Scientist: The target is Immunity protein 8 of a polymorphic toxin system, from Rhizobium.

Target sequence: MVDTAHGIARRMIKLQISNIVAPDLPGDTWAIDLDAADGHEILDSHSVSFQIQFDVGPADRDWAEHFFVHVITPDGRGARGQKRKFVVLHEYSVSNLKQSLQTAVSACEKEDWEHSLVALRRRFLWEWDMPNG

Starting minibinder: GSEKLKKLTAEEFKEMRERVFKEMKGLSNFEAFKKGLEALWKFRKVHPVLKKDLKKIHEYIGRVRKAGTQEEKEEAIEAFLDVMEEVWRKDMQ

Predicted complex (target, then binder):
């Protein structure tokens, strides 16, 4: 992705999402592969509320940072009194999660990792922003 | 991140490995699976884990969740901890 200002192209780093898990989902649905078009189903796809953990890092590096976010549909939204970050889907599916996460992460692609991380921390809960415990 | 906690000494790693193994083998498969993920998350705060090693760890922790026998469960736990030990050794070089 290139952020062009005054005719000068500036390269943004590419970010990659990996290792998505939803520990509280039942059966084999806890491991989420965004590239698998099938196999990940939730019984009531219009009413979901669950946490995922996932990694984001530069696509050309072998390291990544760990993040948390709560995936919900509108019917799964209750009163807001919690310190959580949310990804809101009109209906849950792997395809919808993929589109939403990739869009959100792509919006965090900046000129280097440090700027990208600031953007990621606004949208997702970074492991180092969590209390130890 | 830019700041790291103190890395585990050999004695500290051995103690953590023994504790995690005993805890996981004594829990239900589902609770052991969650304990394994928790242990991984805490370990990652002090020792970087490469994407390839993380994939292996997730596979083995998943086997804990699906184990049909205690032997299968303990073998999966050992495999998970072996990968963590390999990561630890590389980081301590």
């Amino acid at each position: 992705m290139v952020d062009t200002a005054h005719g000068i192209a500036r390269r943004m780093i590419k970010l990659q999402i990996s290792n998505i898990v939803a520990p509280d989902l039942p059966g084999d649905t806890w491991a989420i592969d965004l590239d698998a078009a099938d196999g990940h189903e939730i019984l009531d796809s219009h009413s979901v509320s669950f946490q995922i953990q996932f990694d984001v890092g530069p696509a050309d590096r072998d390291w990544a940072e760990h993040f948390f976010v709560h995936v919900i549909t509108p019917d799964g939204r209750g009163a807001r009194g919690q310190k959580r970050k949310f990804v809101v889907l009109h209906e849950y599916s792997v395809s919808n999660l993929k589109q939403s996460l990739q869009t959100a992460v792509s919006a965090c692609e900046k000129e280097d990792w440090e700027h990208s991380l600031v953007a990621l921390r606004r949208r997702f809960l970074w492991e180092w922003d969590m209390p130890n415990g | 991140g830019s700041e790291k906690l103190k890395k585990l000494t050999a004695e500290e790693f051995k103690e953590m490995r023994e504790r995690v193994f005993k805890e996981m083998k004594g829990l239900s498969n589902f609770e052991a699976f969650k304990k394994g993920l928790e242990a991984l998350w805490k370990f990652r705060k002090v020792h970087p884990v490469l994407k390839k090693d993380l994939k292996k760890i997730h596979e083995y922790i998943g086997r804990v969740r699906k184990a049909g026998t205690q032997e299968e469960k303990e073998e999966a736990i050992e495999a998970f901890l072996d990968v963590m030990e390999e990561v630890w050794r590389k980081d301590m070089q």

Colleague: Every structure and outcome here is a computed prediction, with no measurement behind it.

Scientist: Does the binder variant F33E retain, exceed or fall short of the starting design's binding?

Colleague: It is predicted to fall far short. F33, in the binder's second helix, rests against target P23 and W30; with glutamate, no reliable bound arrangement emerges. That nonpolar patch probably resists burying a charge.

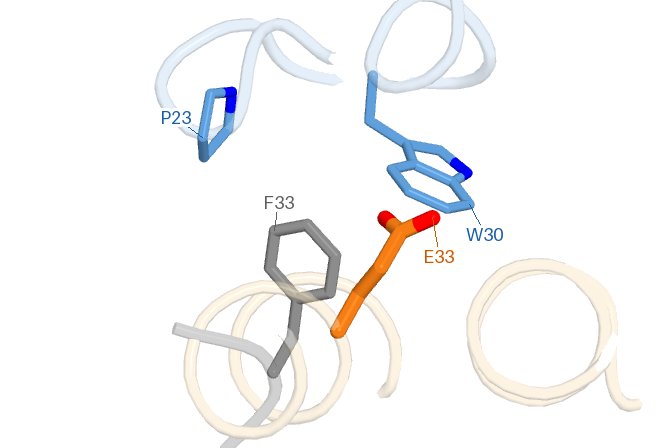
F33E beside target P23 and W30, with the old side chain gray, the new one orange and target residues blue. Throughout, dashed lines are the polar contacts of just the one model drawn; the text goes by what most predictions agree on, which may be fewer bonds.

Scientist: S2P: keep or toss?

Colleague: Keep; predicted binding improves. Serine in the binder's opening loop has no steady contact, whereas proline lies against target W126 and W128. Its nonpolar ring plausibly suits those aromatic faces.

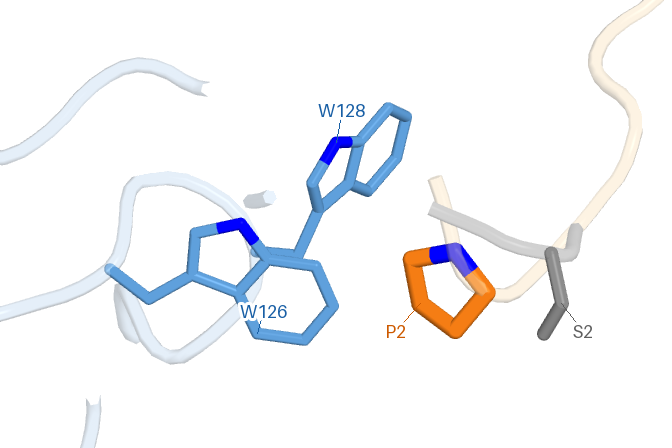
S2P with target W126 and W128.

Scientist: What is your best estimate: does K66N strengthen, weaken or preserve binding?

Colleague: Preserves it, by this estimate. Either residue in the third helix only grazes target D28. Binder K51 gains a backbone hydrogen bond with target D62, without evident benefit, so lysine stays.

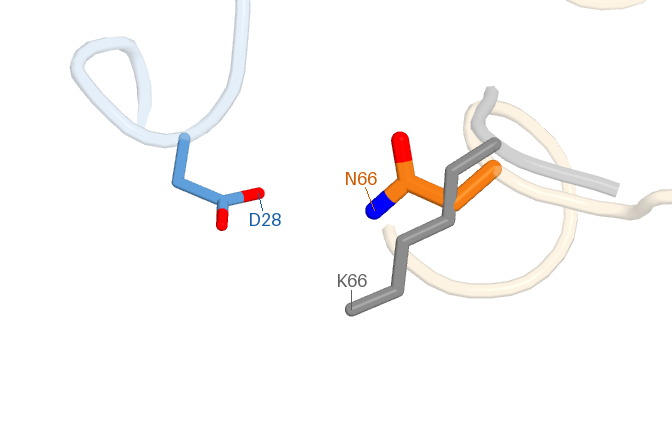
K66N with target D28.

Scientist: True or false: relative to the best design so far, E3R would favor binding.

Colleague: False; predicted binding is about the same, and glutamate stays. Both residues merely brush target W128 from the opening loop, which may be why reversing the charge matters little.

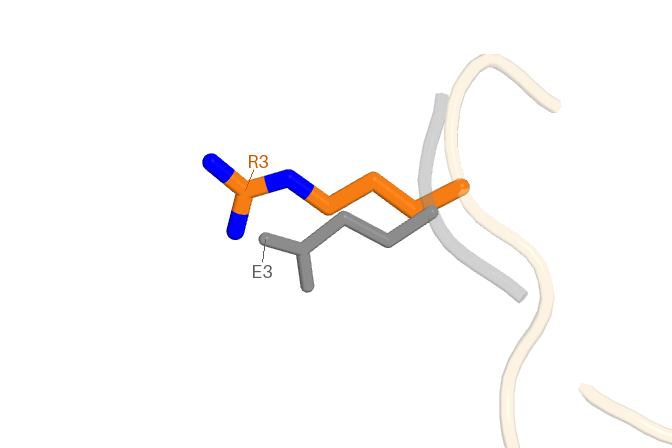
E3R, with no target residue near enough to draw.

Scientist: Does F33V make the association less stable?

Colleague: No, the modelled association becomes more stable, so valine is kept. It holds target W30 but releases P23. Binder F30 now meets target D24, and binder K51 gains hydrogen bonds to the target backbone at P58 and D62, though binder L54 loses its packing against target N19. A smaller, uncharged side chain may let the binder settle better.

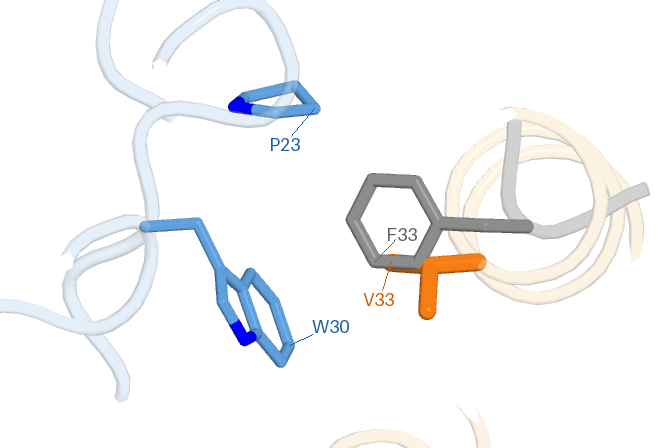
F33V with target P23 and W30.

Scientist: How's binding affected by H58S?

Colleague: Very negatively, in the prediction. Histidine in the third helix sits against target N19, while serine only skims target N19 and W30. It is probably too short to fill that space.

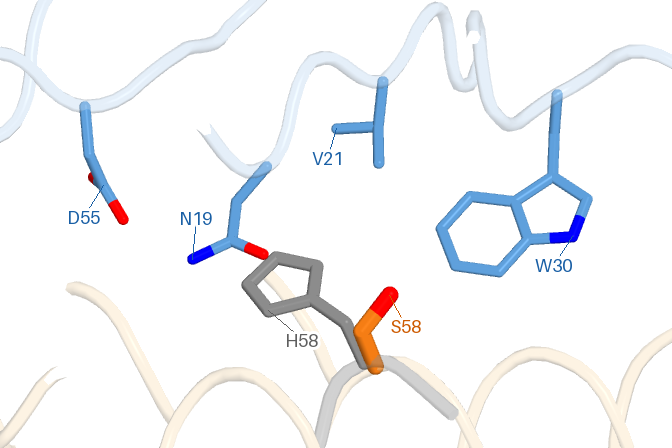
H58S with target N19, V21, W30 and D55.

Scientist: Does F30N match, exceed or fall short of the best design so far?

Colleague: Its predicted binding falls far short. Phenylalanine in the second helix leans on target D24; asparagine makes no lasting contact, and binder R65 loses its hydrogen bond to the backbone of target G27. The ring may help seat the binder along this target loop.

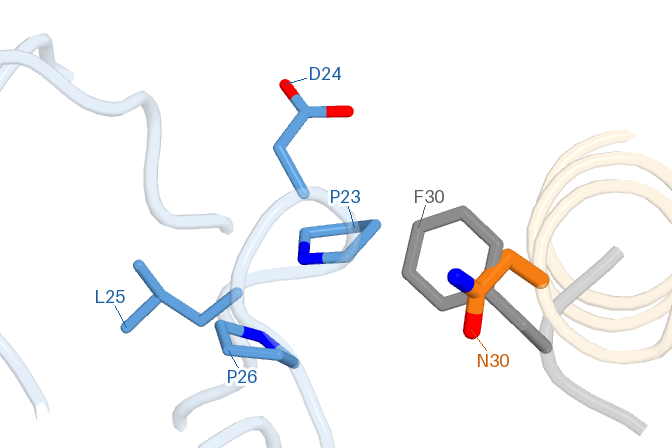
F30N with target P23, D24, L25 and P26.

Scientist: R44E together with R65S: keep or toss?

Colleague: Toss; predicted binding is far worse, with no dependable placement on the target. Binder R44, in the second helix, forms a salt bridge with target D55 and hydrogen bonds to target H66 and the A64 backbone. Binder R65, in the third, lies against target W30 and bonds to the target backbone at L25 and G27. Glutamate could repel D55 and serine lacks arginine's reach, but neither edit can be blamed alone.

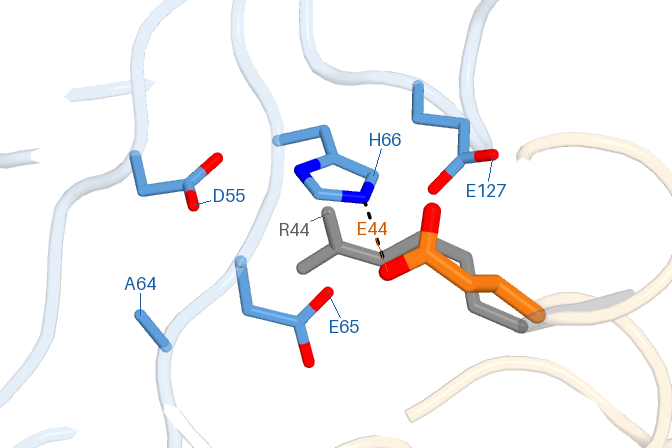
R44E with target D55, A64, E65, H66 and E127.

Scientist: Would you expect K4R to strengthen, weaken or preserve binding?

Colleague: Strengthen it, by this estimate, so the edit carries forward. Neither residue in the opening loop touches the target consistently, and the contacts don't explain the gain.

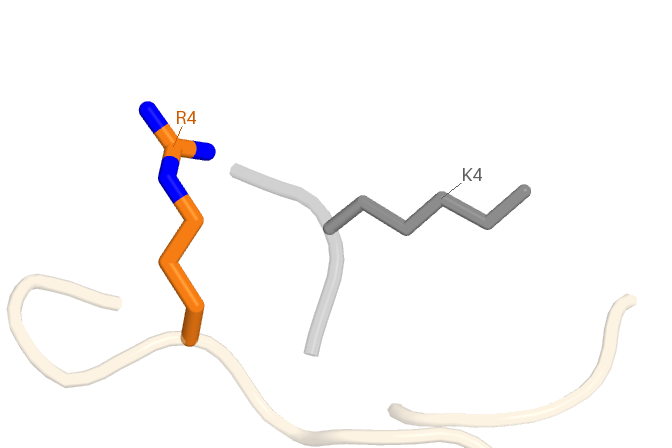
K4R, with the old binder laid onto the new pose and no target residue near enough to draw.

Scientist: True or false: L50P with K55N would favor binding.

Colleague: False; computed binding hardly changes, and neither is kept. Proline, in the loop before the third helix, loosens contact with target D62, while asparagine in that helix turns a glancing contact with target N19 into a hydrogen bond. Binder L37 gains target V21, and binder I61 loses target W30.

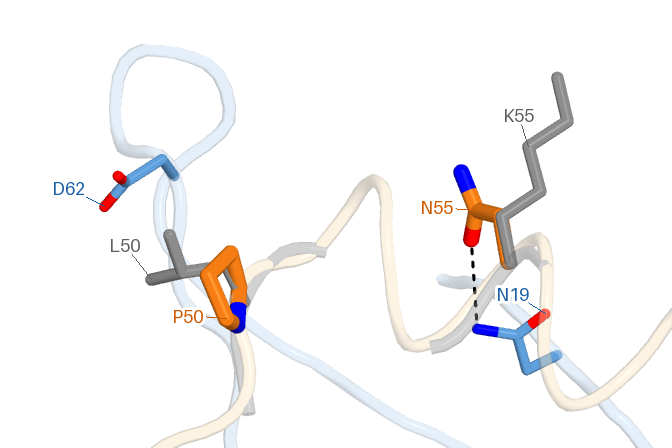
L50P and K55N with target N19 and D62.

Scientist: Does L50P alone make the association less stable?

Colleague: No, predicted stability is about the same, and leucine stays. Its packing against target D62 again dwindles with proline, so that contact seems dispensable. This also suggests K55N adds little to the pair.

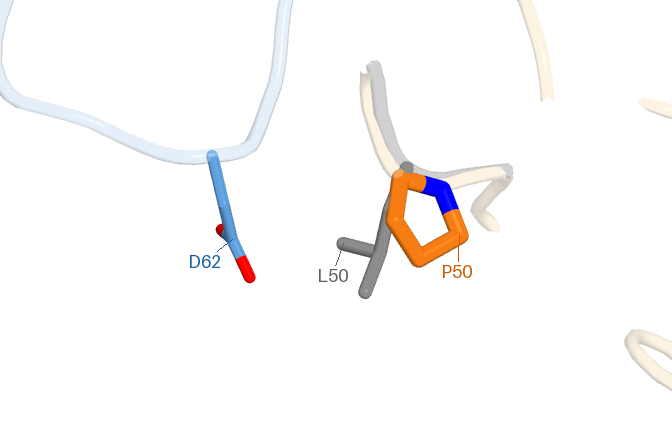
L50P with target D62.

Scientist: How's binding affected by K45S?

Colleague: Negatively, as modelled. Both residues meet target W128 from the second helix, so the contacts offer no clear explanation. Lysine's longer chain may cover the ring better.

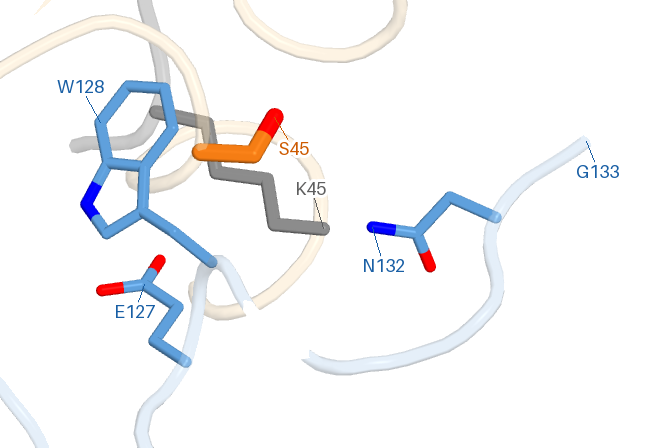
K45S with target E127, W128, N132 and G133.

Scientist: With K4R now in place, does H58S retain, exceed or fall short of the current binding?

Colleague: It again falls far short in the prediction. Histidine's packing against target N19 gives way to faint contact with target N19 and W30, reinforcing the idea that serine is too small.

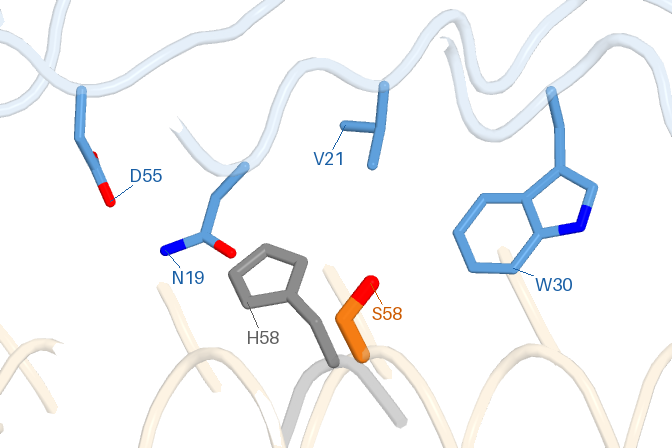
H58S with target N19, V21, W30 and D55.

Scientist: W41V: keep or toss?

Colleague: Keep; predicted binding improves. Tryptophan in the second helix presses against target F68, E127 and M130 and hydrogen bonds to E127. Valine only brushes target Q53, H66, F68 and E127. Those thinner contacts don't explain the gain; perhaps the bulky ring crowds the interface.

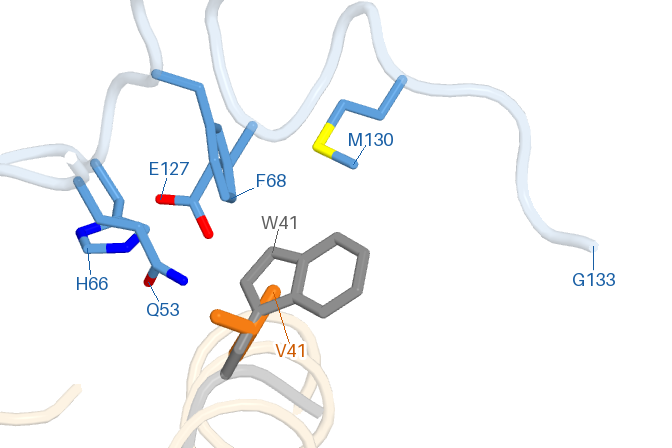
W41V with target Q53, H66, F68, E127, M130 and G133.

Scientist: Your best estimate for K51Q: stronger, weaker or preserved binding?

Colleague: Much weaker, by this estimate. From the third helix, lysine hydrogen bonds to target Q16 and the P58 and R61 backbone while lying along target D62, W63 and A64. Glutamine keeps the backbone bond with D62 but switches to target S18, N19 and D55. Binder K45 also loses its bond to the target E127 backbone. Lysine's reach and charged tip probably suit the original cluster of oxygens.

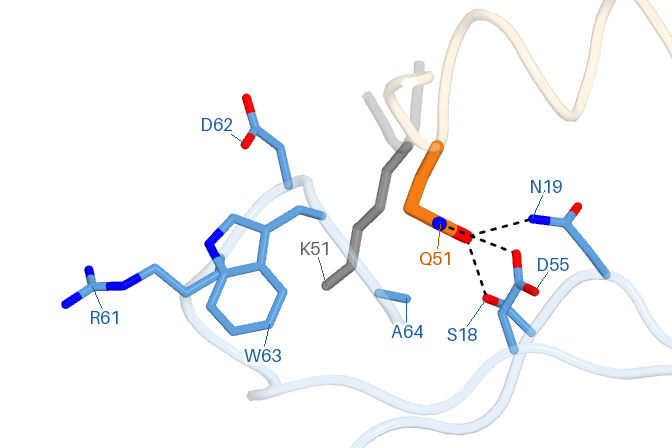
K51Q with target S18, N19, D55, R61, D62, W63 and A64.

Scientist: True or false: V33S with A79K would favor binding.

Colleague: True, as predicted, and both are kept. Serine meets target W30 as valine does, while position 79, in the binder's fourth helix, has no steady contact either way. Binder L37 gains target Q53, and binder R65 adds hydrogen bonds to the target backbone at P23 and T29. The fit may be closer, but neither edit can be credited alone.

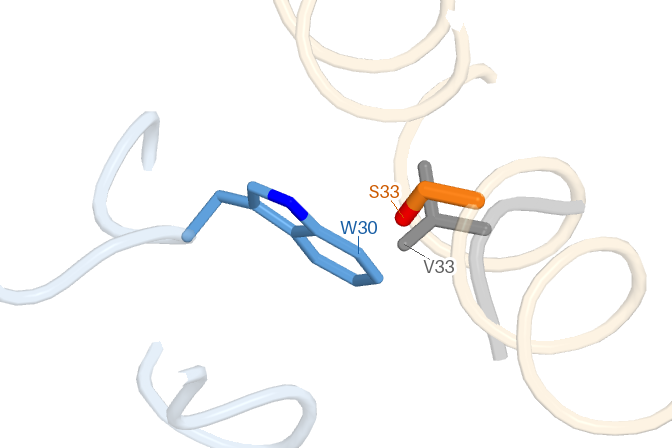
V33S with target W30.

Scientist: Does L54R make the association less stable?

Colleague: No, computed stability is about the same, so leucine stays. It only skims target N19 and D55 from the third helix, whereas arginine rests against target N19 and H66, hydrogen bonds to H66 and forms a salt bridge with D55. Binder R44, L50 and K51 gain contacts too, but binder S33, K34 and L37 lose target W30, P23 and Q53, respectively. The gains and losses may cancel.

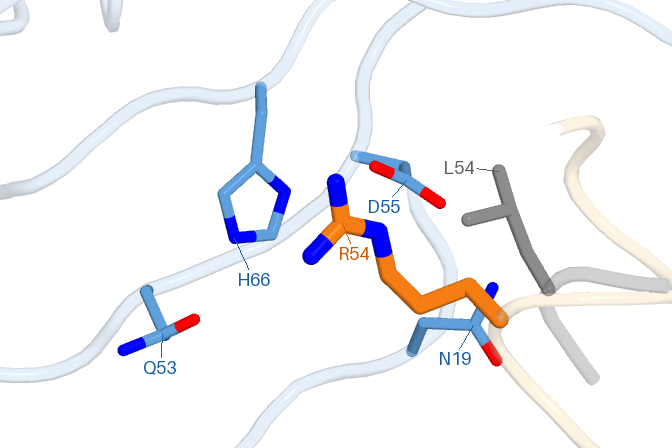
L54R with target N19, Q53, D55 and H66.

Scientist: Which design is best overall?

Colleague: The one carrying S2P, K4R, F33S, W41V and A79K, predicted to bind far better than the start.

Final sequence: GPERLKKLTAEEFKEMRERVFKEMKGLSNFEASKKGLEALVKFRKVHPVLKKDLKKIHEYIGRVRKAGTQEEKEEAIEKFLDVMEEVWRKDMQ

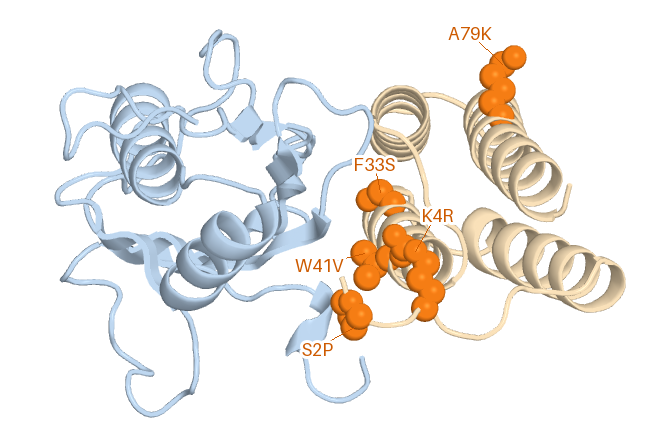
The final complex, with the target pale blue, the binder pale orange and side chains that differ from the start as orange spheres.

Scientist: What does this target want from a binder?

Colleague: The predictions favor long, positive side chains reaching its backbone oxygens and acidic groups: binder K51 at the target loop around P58 and R61, binder R44 at target D55, and binder R65 along target P23 to W30, though the arginines are only changed together. They also favor rings at binder F30 and H58, against target D24 and N19 respectively, with binder P2 and K45 against target W128.

Smaller, uncharged residues are preferred at binder positions 33 and 41, while the edits at 3, 50, 54, 55 and 66 make little difference. The predictions argue against glutamate at binder position 33, asparagine at 30, glutamine at 51, serine at 45 or 58, and giving up R44 and R65 together.